Researcher: The target is the toxin CcdB from Azospirillaceae: MRHLDVCINPDAAGSPDHPVPYLLVVQGDHVEVATSRVVIPLARLHPGSPVARELTPVVEVAGERLVVMSPLIAGIPVRDIGPAVASLTERHSEIRRAIDVLTGDF

The starting nanobody, numbered sequentially along its chain, is: EVQLVESGGGLVQPGRSLTLSCAASGSTDRYPFNGWYRQAPGKQRELVAAIIFGGIDYADSVKGRFTISRDNAKNSIYLQMNSLRPEDTALYYCARVGSSNITKFYWGQGTQVTVSS

Backbone model:
Amino acid sequence: MRHLDVCINPDAAGSPDHPVPYLLVVQGDHVEVATSRVVIPLARLHPGSPVARELTPVVEVAGERLVVMSPLIAGIPVRDIGPAVASLTERHSEIRRAIDVLTGDF
Amino acid sequence: EVQLVESGGGLVQPGRSLTLSCAASGSTDRYPFNGWYRQAPGKQRELVAAIIFGGIDYADSVKGRFTISRDNAKNSIYLQMNSLRPEDTALYYCARVGSSNITKFYWGQGTQVTVSS
Repeated sequence: MRHLDVCINPDAAGSPDHPVPYLLVVQGDHVEVATSRVVIPLARLHPGSPVARELTPVVEVAGERLVVMSPLIAGIPVRDIGPAVASLTERHSEIRRAIDVLTGDF
Repeated sequence: EVQLVESGGGLVQPGRSLTLSCAASGSTDRYPFNGWYRQAPGKQRELVAAIIFGGIDYADSVKGRFTISRDNAKNSIYLQMNSLRPEDTALYYCARVGSSNITKFYWGQGTQVTVSS
């Protein structure tokens, strides 16, 4: 799995109503940590969902709109991350901006 | 370990109100994601209302009638359901995601709401 890979959340397997179907890998490819990855959950968007403009952007994966839940950024064990099924490299600047807003660093 | 317990369901007439509650026990975690879901017979489970980082989301079918709230001191969330209709009849579940494991979604056992004349 690589930077900006969209990976299956194994907890969501077989459940189309699970609110968090995917995990977005935001760990840089050069970061040599074998047992964990830093991820952001991608949550299903519903009508009327509050979306904080830059902090929680909306992205599309396989025709589905998802919220980048940046405040839930976490390091998790690699065994809890499913296979990569897409990539958000085309949205790199939006994801970078969300992390910058989250952390407050300039 | 973490247990979610729903209560407050029942049989009511159309136009009446119910308050559902969901308490989390066995954890000192924070819950940035909190939601109420419902499943009517023969249908898929659907989101009714959610609190996501303090923002609130409602299904269109319940806007203006239902209100979700959270009491962090009691580690509980609530669903106030006003102006109930027969189509609100369903098994209602609470669901929460804790900060200590963002991949794990906890579900309650469900509480039945039946709206019938």

Modeller: All structures and outcomes here are computed predictions, and real binding may differ.

Researcher: Is P32K+D57K predicted to improve binding, or is it a liability?

Modeller: It's a predicted liability. The swaps put lysines in the binder's CDR1 and CDR2 loops. Neither the start nor this variant is placed reliably on the target, so contacts can't explain the decline.

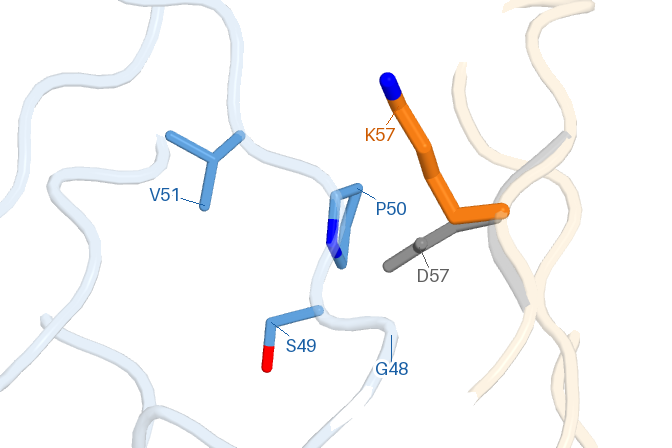
D57K is shown with the old binder laid onto the new pose, the old side chain gray, the new one orange, and target Gly48, Ser49, Pro50 and Val51 blue. The close-ups each come from a single predicted structure, whose polar contacts are dashed; the text counts only contacts that most of the models share.

Researcher: Describe the expected binding consequence of F33L+F53L.

Modeller: Improvement. The binder now takes a defined position: Leu53 in CDR2 rests against target Met69 and Pro71, while Leu33 in CDR1 grazes target Val20 and Met69. Leucine may fit this nonpolar patch better than a bulky ring, though either swap could be responsible. This becomes the baseline.

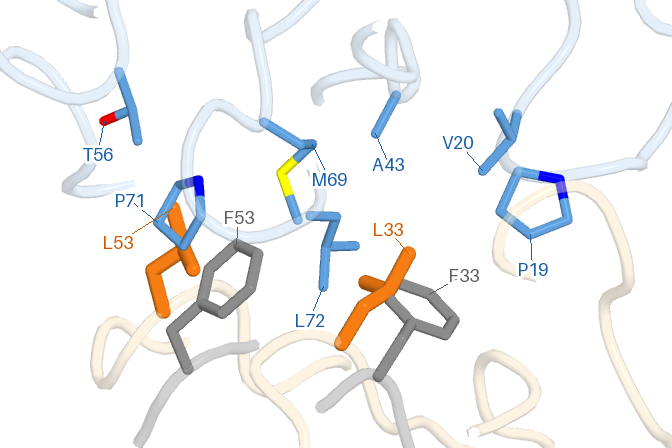
F33L and F53L are shown near target Val20, Met69, Pro71 and Leu72.

Researcher: Tell me plainly whether P32A+F105Y helps or harms binding.

Modeller: It harms predicted binding. In the baseline, binder Pro32 lies against target Leu72, and Phe105 in CDR3 meets target His18 and Pro19 while its backbone hydrogen-bonds to target Asp11. The variant has no dependable placement, perhaps from losing proline's rigidity or adding a hydroxyl.

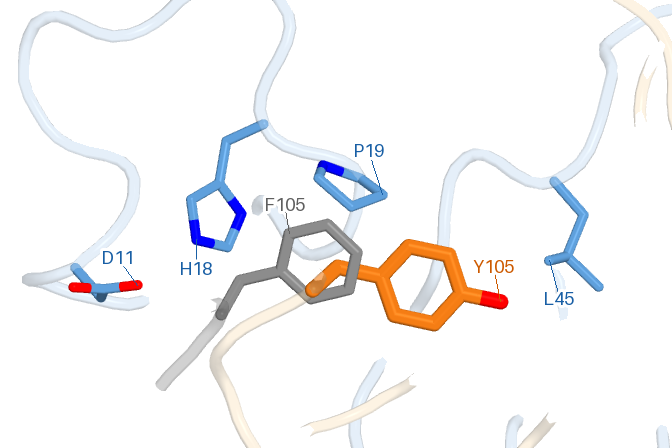
F105Y is shown with target Asp11, His18, Pro19 and Leu45.

Researcher: How does L53H+N101Y fare compared with the baseline?

Modeller: It is predicted to fare worse. Binder Leu53 covers target Met69 and Pro71, whereas Asn101 in CDR3 has no consistent partner. After the swaps, the binding position becomes uncertain. Polar histidine may suit that patch poorly, but the tyrosine could also contribute.

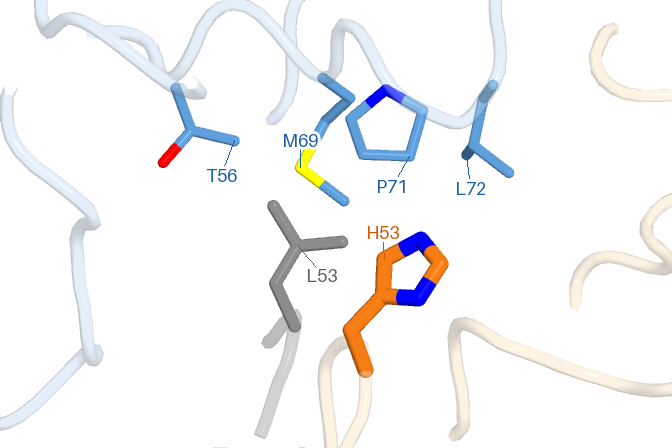
L53H is shown beside target Thr56, Met69, Pro71 and Leu72.

Researcher: Would G54D+F105V bind better or worse than the baseline?

Modeller: Far better, by prediction, and both swaps carry forward. Binder Val105 keeps the backbone bond to target Asp11 and the packing against His18 and Pro19, and framework Trp107 now reaches target Asp17. A smaller side chain may let the binder settle more closely. Position 54 in CDR2 has no stable contact before or after, yet its contribution can't be excluded.

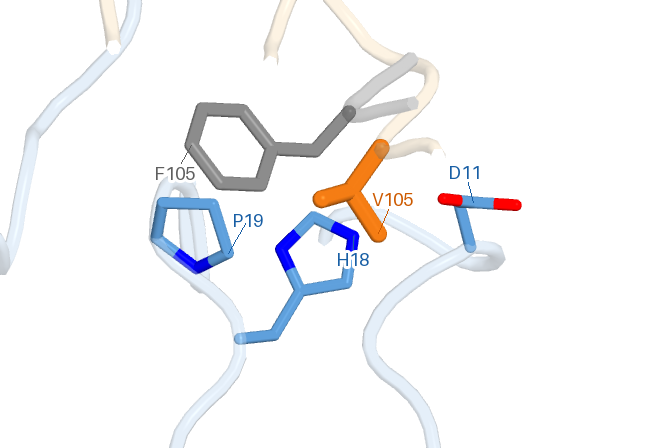
F105V is shown with target Asp11, His18 and Pro19.

Researcher: Does P32V+A50Y improve binding, or is it a liability?

Modeller: It's a liability in the prediction. Binder Val32 meets target Leu72 just as proline does. In CDR2, Tyr50 trades alanine's faint contacts with target Leu45 and Pro47 for faint ones with Gly48 and Ser49. Binder Thr103 gains target Ile76, so the contacts offer no clear cause.

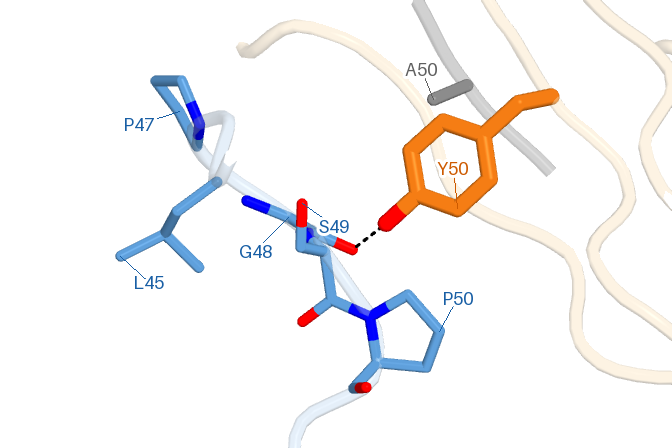
A50Y is shown near target Leu45, Pro47, Gly48 and Ser49.

Researcher: In a word or two, what is the predicted consequence of I52L+I102L?

Modeller: Steep decline. Binder Ile52 in CDR2 sits against target Leu45 and Met69, but leucine only skims Arg44 and Met69. In CDR3, residue 102 shifts from target Pro41, on a strand, to Leu72, on a loop. Both swaps preserve size and nonpolar character, suggesting that branching matters at one or both sites.

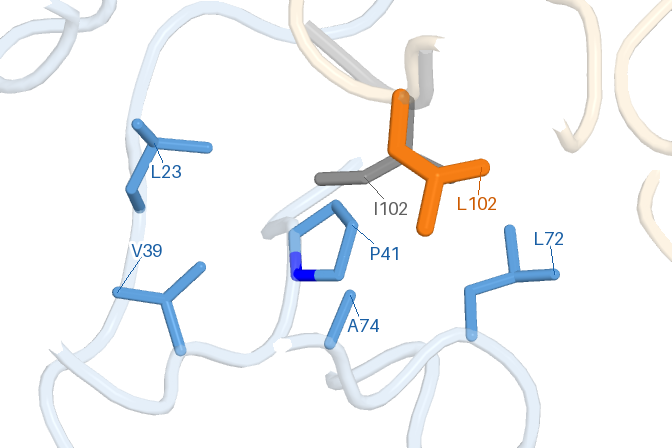
I102L is shown among target Leu23, Val39, Pro41, Leu72 and Ala74.

Researcher: Does D57Y+Y58G help or harm?

Modeller: Neither, really; predicted binding is about the same, so the baseline stays. Binder Asp57 leans on target Pro47, whereas Tyr57 brushes Gly48 and Ser49. Binder Gly58 loses tyrosine's light touch on that proline. This part of CDR2 may tolerate some change, or the swaps may offset each other.

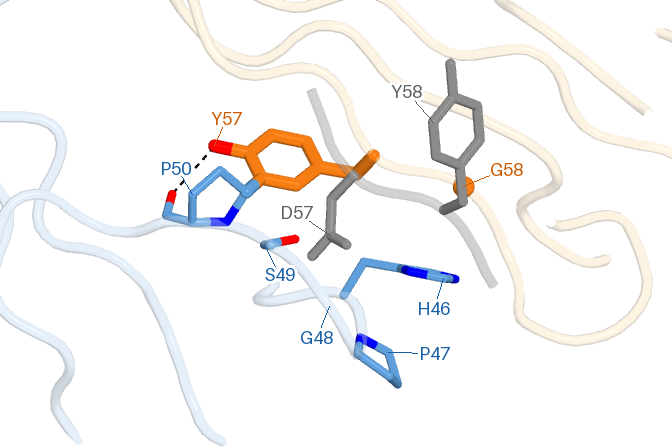
D57Y and Y58G are shown along target His46 through Pro50.

Researcher: Briefly, how does L53M+Y58I fare against the baseline?

Modeller: It fares worse in the model. Binder Leu53 by now spans target Met69, Pro71 and Leu72, and methionine misses Leu72. Binder Ile58 has no lasting contact, although Asp57 gains target His46. Leucine's shape may fill the patch better, but the two swaps can't be separated.

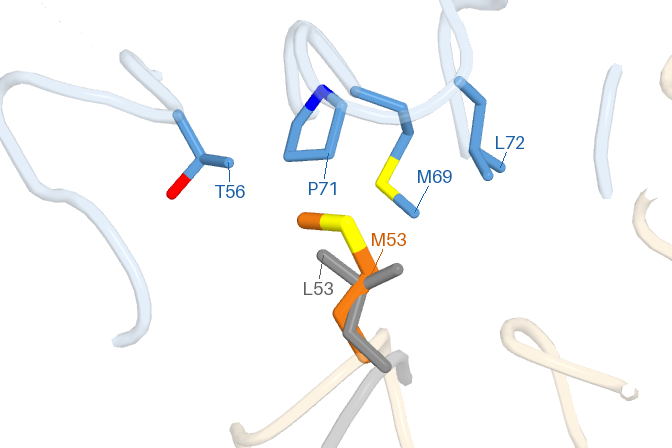
L53M is shown beside target Met69, Pro71 and Leu72.

Researcher: Would L33I+N34D bind better or worse?

Modeller: Far worse, as modelled. Binder Leu33, now seated against target Leu45 and Leu72, gives way to an isoleucine that meets Met69 instead. Neighbouring Asp34 loses asparagine's slight contact with target Leu45. Binder Leu53 and Trp107 also let go of target Leu72 and Asp17, respectively, suggesting a wider shift, though binder Ile102 gains target Ala74.

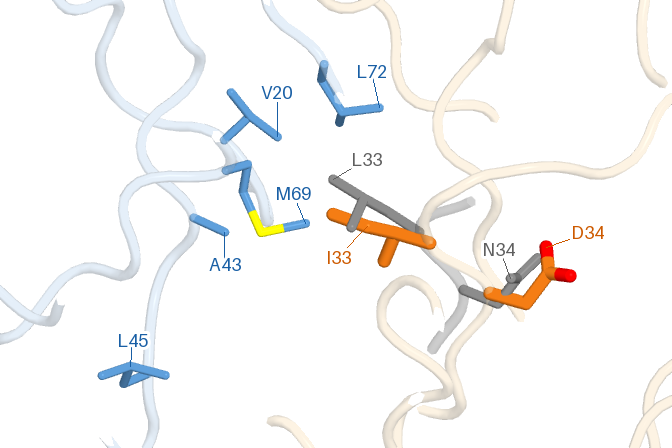
L33I and N34D are shown near target Leu45, Met69 and Leu72.

Researcher: Is L33R+D57Y an improvement or a liability?

Modeller: A large predicted liability. Binder Leu33 ordinarily meets target Leu45 and Leu72, and binder Asp57 meets target Pro47, but this variant can't be positioned with confidence. Since D57Y appears earlier in a neutral pair, the likelier cause is a charged arginine among the target's leucines.

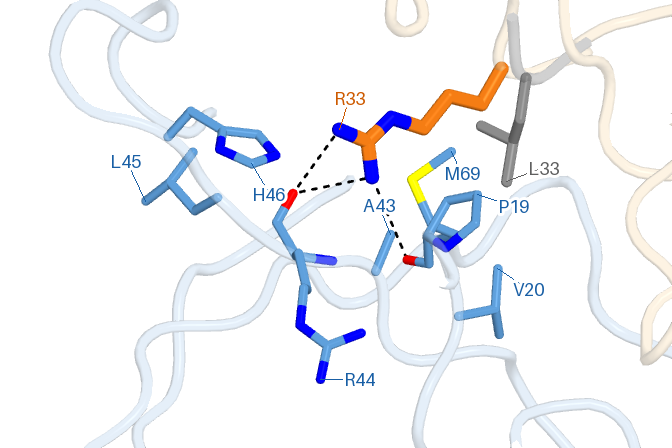
L33R is shown with target Val20, Ala43, Leu45 and Met69.

Researcher: Sum up the expected effect of Y58E+I102E on binding.

Modeller: Sharp decline. Binder residue 102 leaves target Pro41 for Ala74, and Glu58 loses the glancing contact with target Pro47. Binder Leu53 and Trp107 again release target Leu72 and Asp17, while binder Asp57 gains target His46. Placing a charge against nonpolar strands is probably costly.

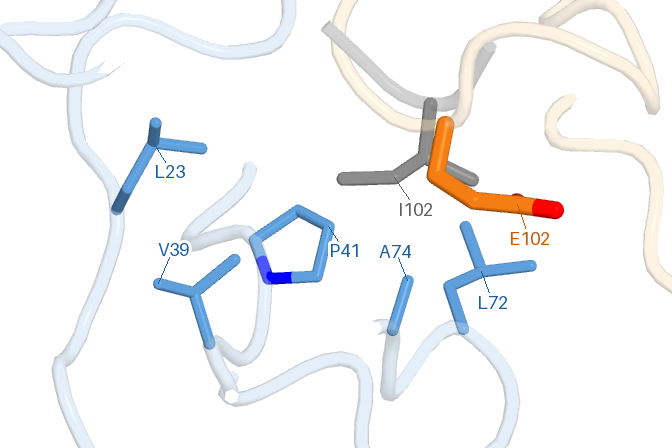
I102E is shown among target Val39, Pro41, Leu72 and Ala74.

Researcher: Plainly, does N34V+T103L help or harm?

Modeller: It harms predicted binding greatly. In CDR3, Leu103 keeps threonine's backbone bond to target Asn9 and its contact with Leu23, adding packing against target Asn9 and Asp80. But binder residues 34, 53 and 107 lose target Leu45, Leu72 and Asp17, respectively. Either swap may disturb how the binder sits.

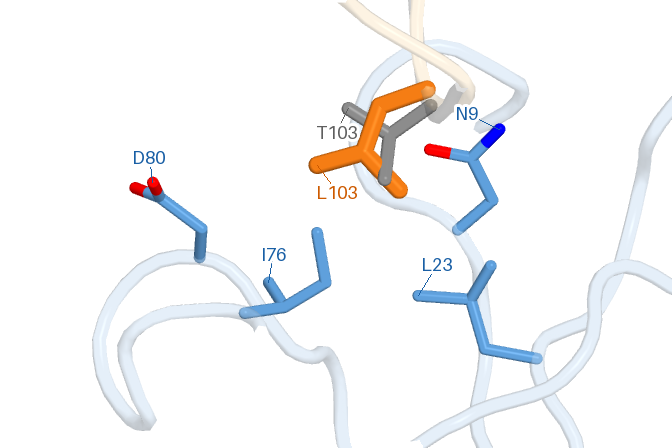
T103L is shown with target Asn9, Leu23, Ile76 and Asp80.

Researcher: How does D57E+V105A compare with the baseline?

Modeller: It is predicted to fare better and becomes the new baseline. Binder Glu57 still rests on target Pro47, and binder Ala105 keeps the backbone bond to target Asp11 and the contacts with His18 and Pro19. A backbone bond needs no large side chain, but these unchanged partners don't explain the gain.

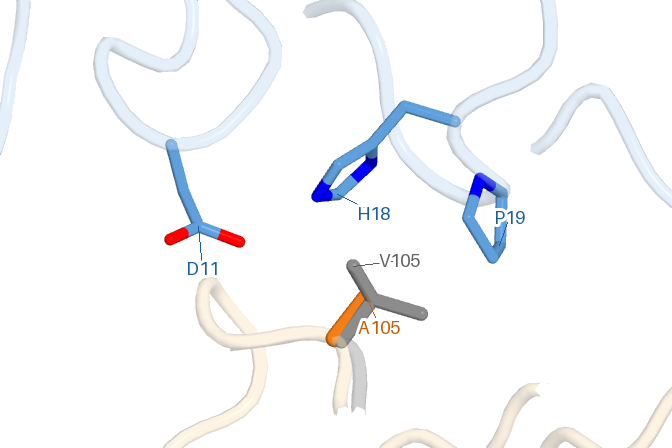
V105A is shown beside target Asp11, His18 and Pro19.

Researcher: Would I52Y+I102W bind better or worse than that?

Modeller: Much worse, the prediction says. Binder Tyr52 adds target Val67 to Leu45 and Met69. Binder Trp102 spreads beyond target Pro41 to Leu23, Val39, Leu72 and Ala74, hydrogen-bonding to Leu72's backbone. Among other shifts, binder Leu53 loses target Leu72, and binder Glu57 moves from target Pro47 to Ser49. The large rings may touch more surface while spoiling the overall fit.

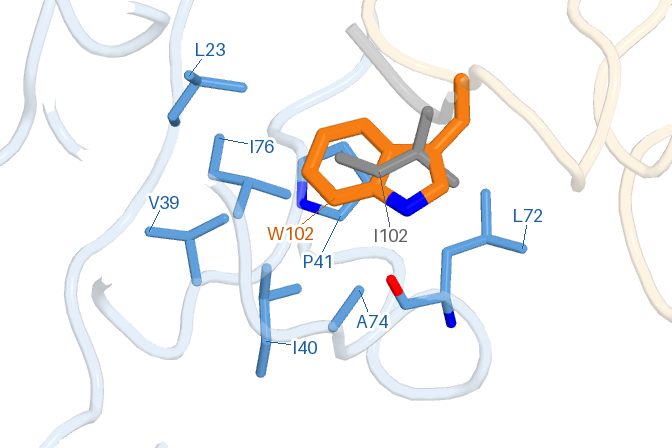
I102W is shown among target Leu23, Val39, Pro41, Leu72 and Ala74.

Researcher: Does L53I+Y58I improve binding, or is it a liability?

Modeller: It's an expected liability. Binder Ile53 holds target Met69 and Pro71 but, like methionine, misses Leu72. Binder residues 58 and 37 lose target Pro47 and Asp17, respectively, while binder Leu33 gains target Met69. Leucine again seems the better shape, although Y58I is common to both rounds and could explain both declines.

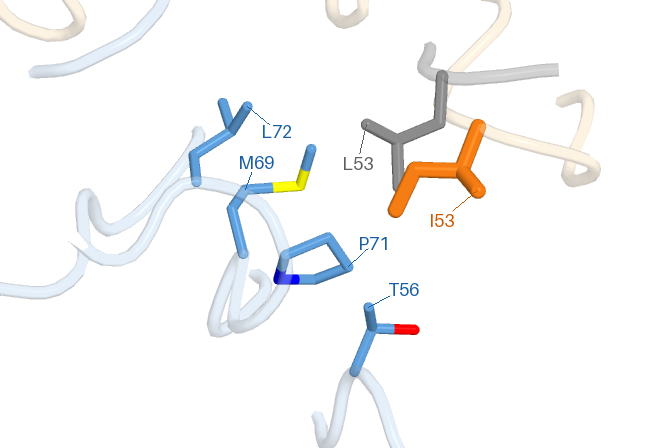
L53I is shown beside target Met69, Pro71 and Leu72.

Researcher: Give me the predicted consequence of A50I+A105S or two.

Modeller: Large decline. Binder Ser105 keeps alanine's contacts with target Asp11, His18 and Pro19. However, target Leu45 loses binder residue 50, Leu33 and framework Leu47. Binder Leu33 also trades target Leu72 for Met69, and binder Glu57 gains target Ser49 and Pro50. Bulk at position 50 is a plausible cause, consistent with the A50Y round.

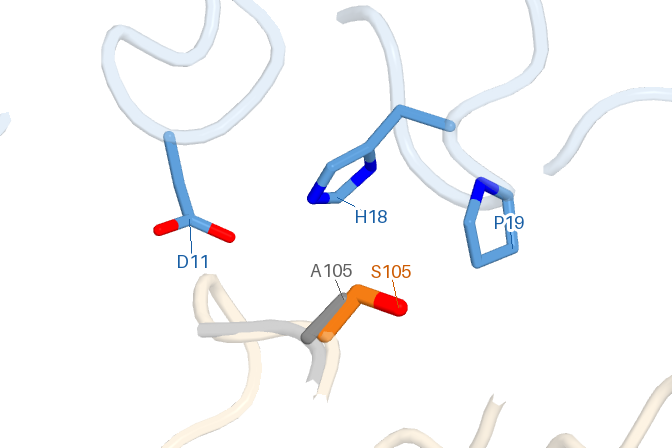
A105S is shown with target Asp11, His18 and Pro19.

Researcher: Tell me whether E57D+I102Y helps or harms.

Modeller: It harms computed binding. Binder residue 57 stays on target Pro47, while binder Tyr102 keeps target Pro41 and adds Leu72 and Ala74. The ring may fit less well than isoleucine, but the return to aspartate also undoes half of a favorable pair.

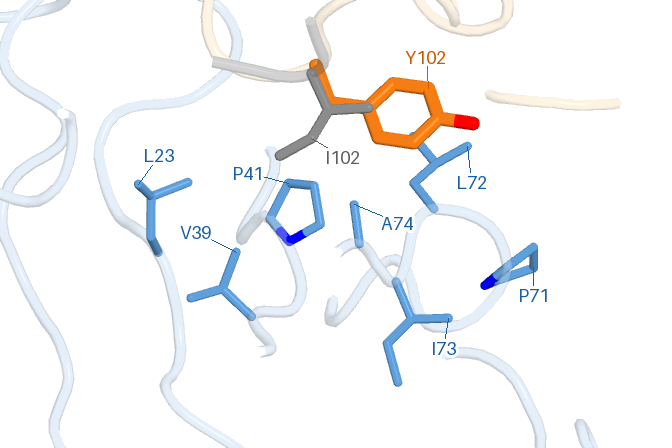
I102Y is shown near target Pro41, Leu72 and Ala74.

Researcher: How does E57M+A105H fare against the baseline?

Modeller: It is predicted to fare far worse. Binder Glu57 meets target Pro47 and binder Ala105 nestles against target His18 and Pro19, whereas the variant finds no reliable arrangement. Histidine may be too bulky and polar there, echoing tyrosine, though methionine's role is unresolved.

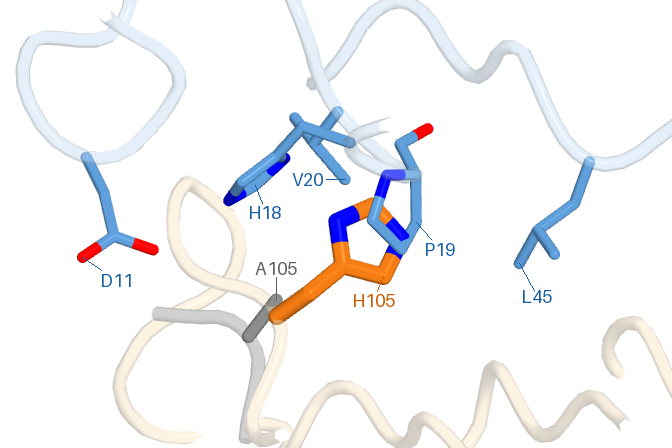
A105H is shown near target Asp11, His18 and Pro19, with the variant laid onto the earlier design's pose.

Researcher: Which design comes out best overall?

Modeller: The one carrying F33L+F53L+G54D+D57E+F105A, which has a confidently modelled interface and is predicted to bind far better than the start: EVQLVESGGGLVQPGRSLTLSCAASGSTDRYPLNGWYRQAPGKQRELVAAIILDGIEYADSVKGRFTISRDNAKNSIYLQMNSLRPEDTALYYCARVGSSNITKAYWGQGTQVTVSS

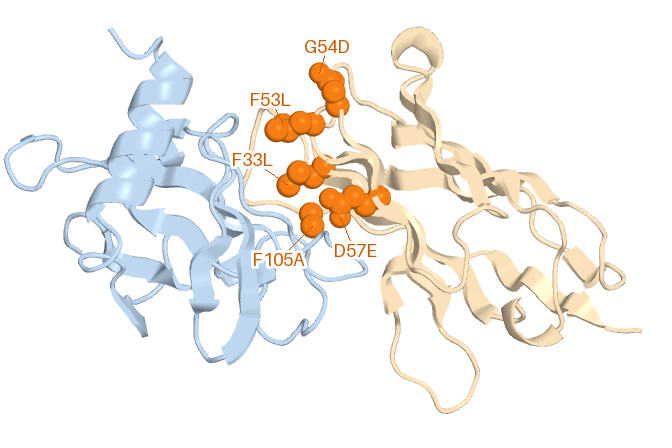
The whole final complex is shown with the target pale blue, the binder pale orange, and side chains that differ from the start as orange spheres.

Researcher: What does this target want from a binder?

Modeller: The predictions favor medium-sized nonpolar side chains over target Leu45, Met69, Pro71 and Leu72, supplied by binder Pro32, Leu33, Ile52 and Leu53. Binder Leu47 covers target Leu45 through Pro47, and binder Glu57 joins it at that proline.

In CDR3, they favor Val97 against target Pro19, Ile102 against target Pro41, Thr103 against target Leu23 and Ile76, and a small nonpolar residue at 105 beside target His18 and Pro19. The backbones of binder residues 103 and 105 bond to target Asn9 and Asp11. Positive charges on binder Lys104 and Arg45 form salt bridges with target Asp11 and Asp17, respectively, and binder Tyr37 and Trp107 also press against the latter.

Because the swaps come in pairs, single-position lessons remain inferences. The predictions disfavor charge at binder positions 33 and 102, bulk at 50, and rings at 52, 53, 102 and 105. Even exchanging leucine and isoleucine looks risky, since shape appears to matter more here than added contact.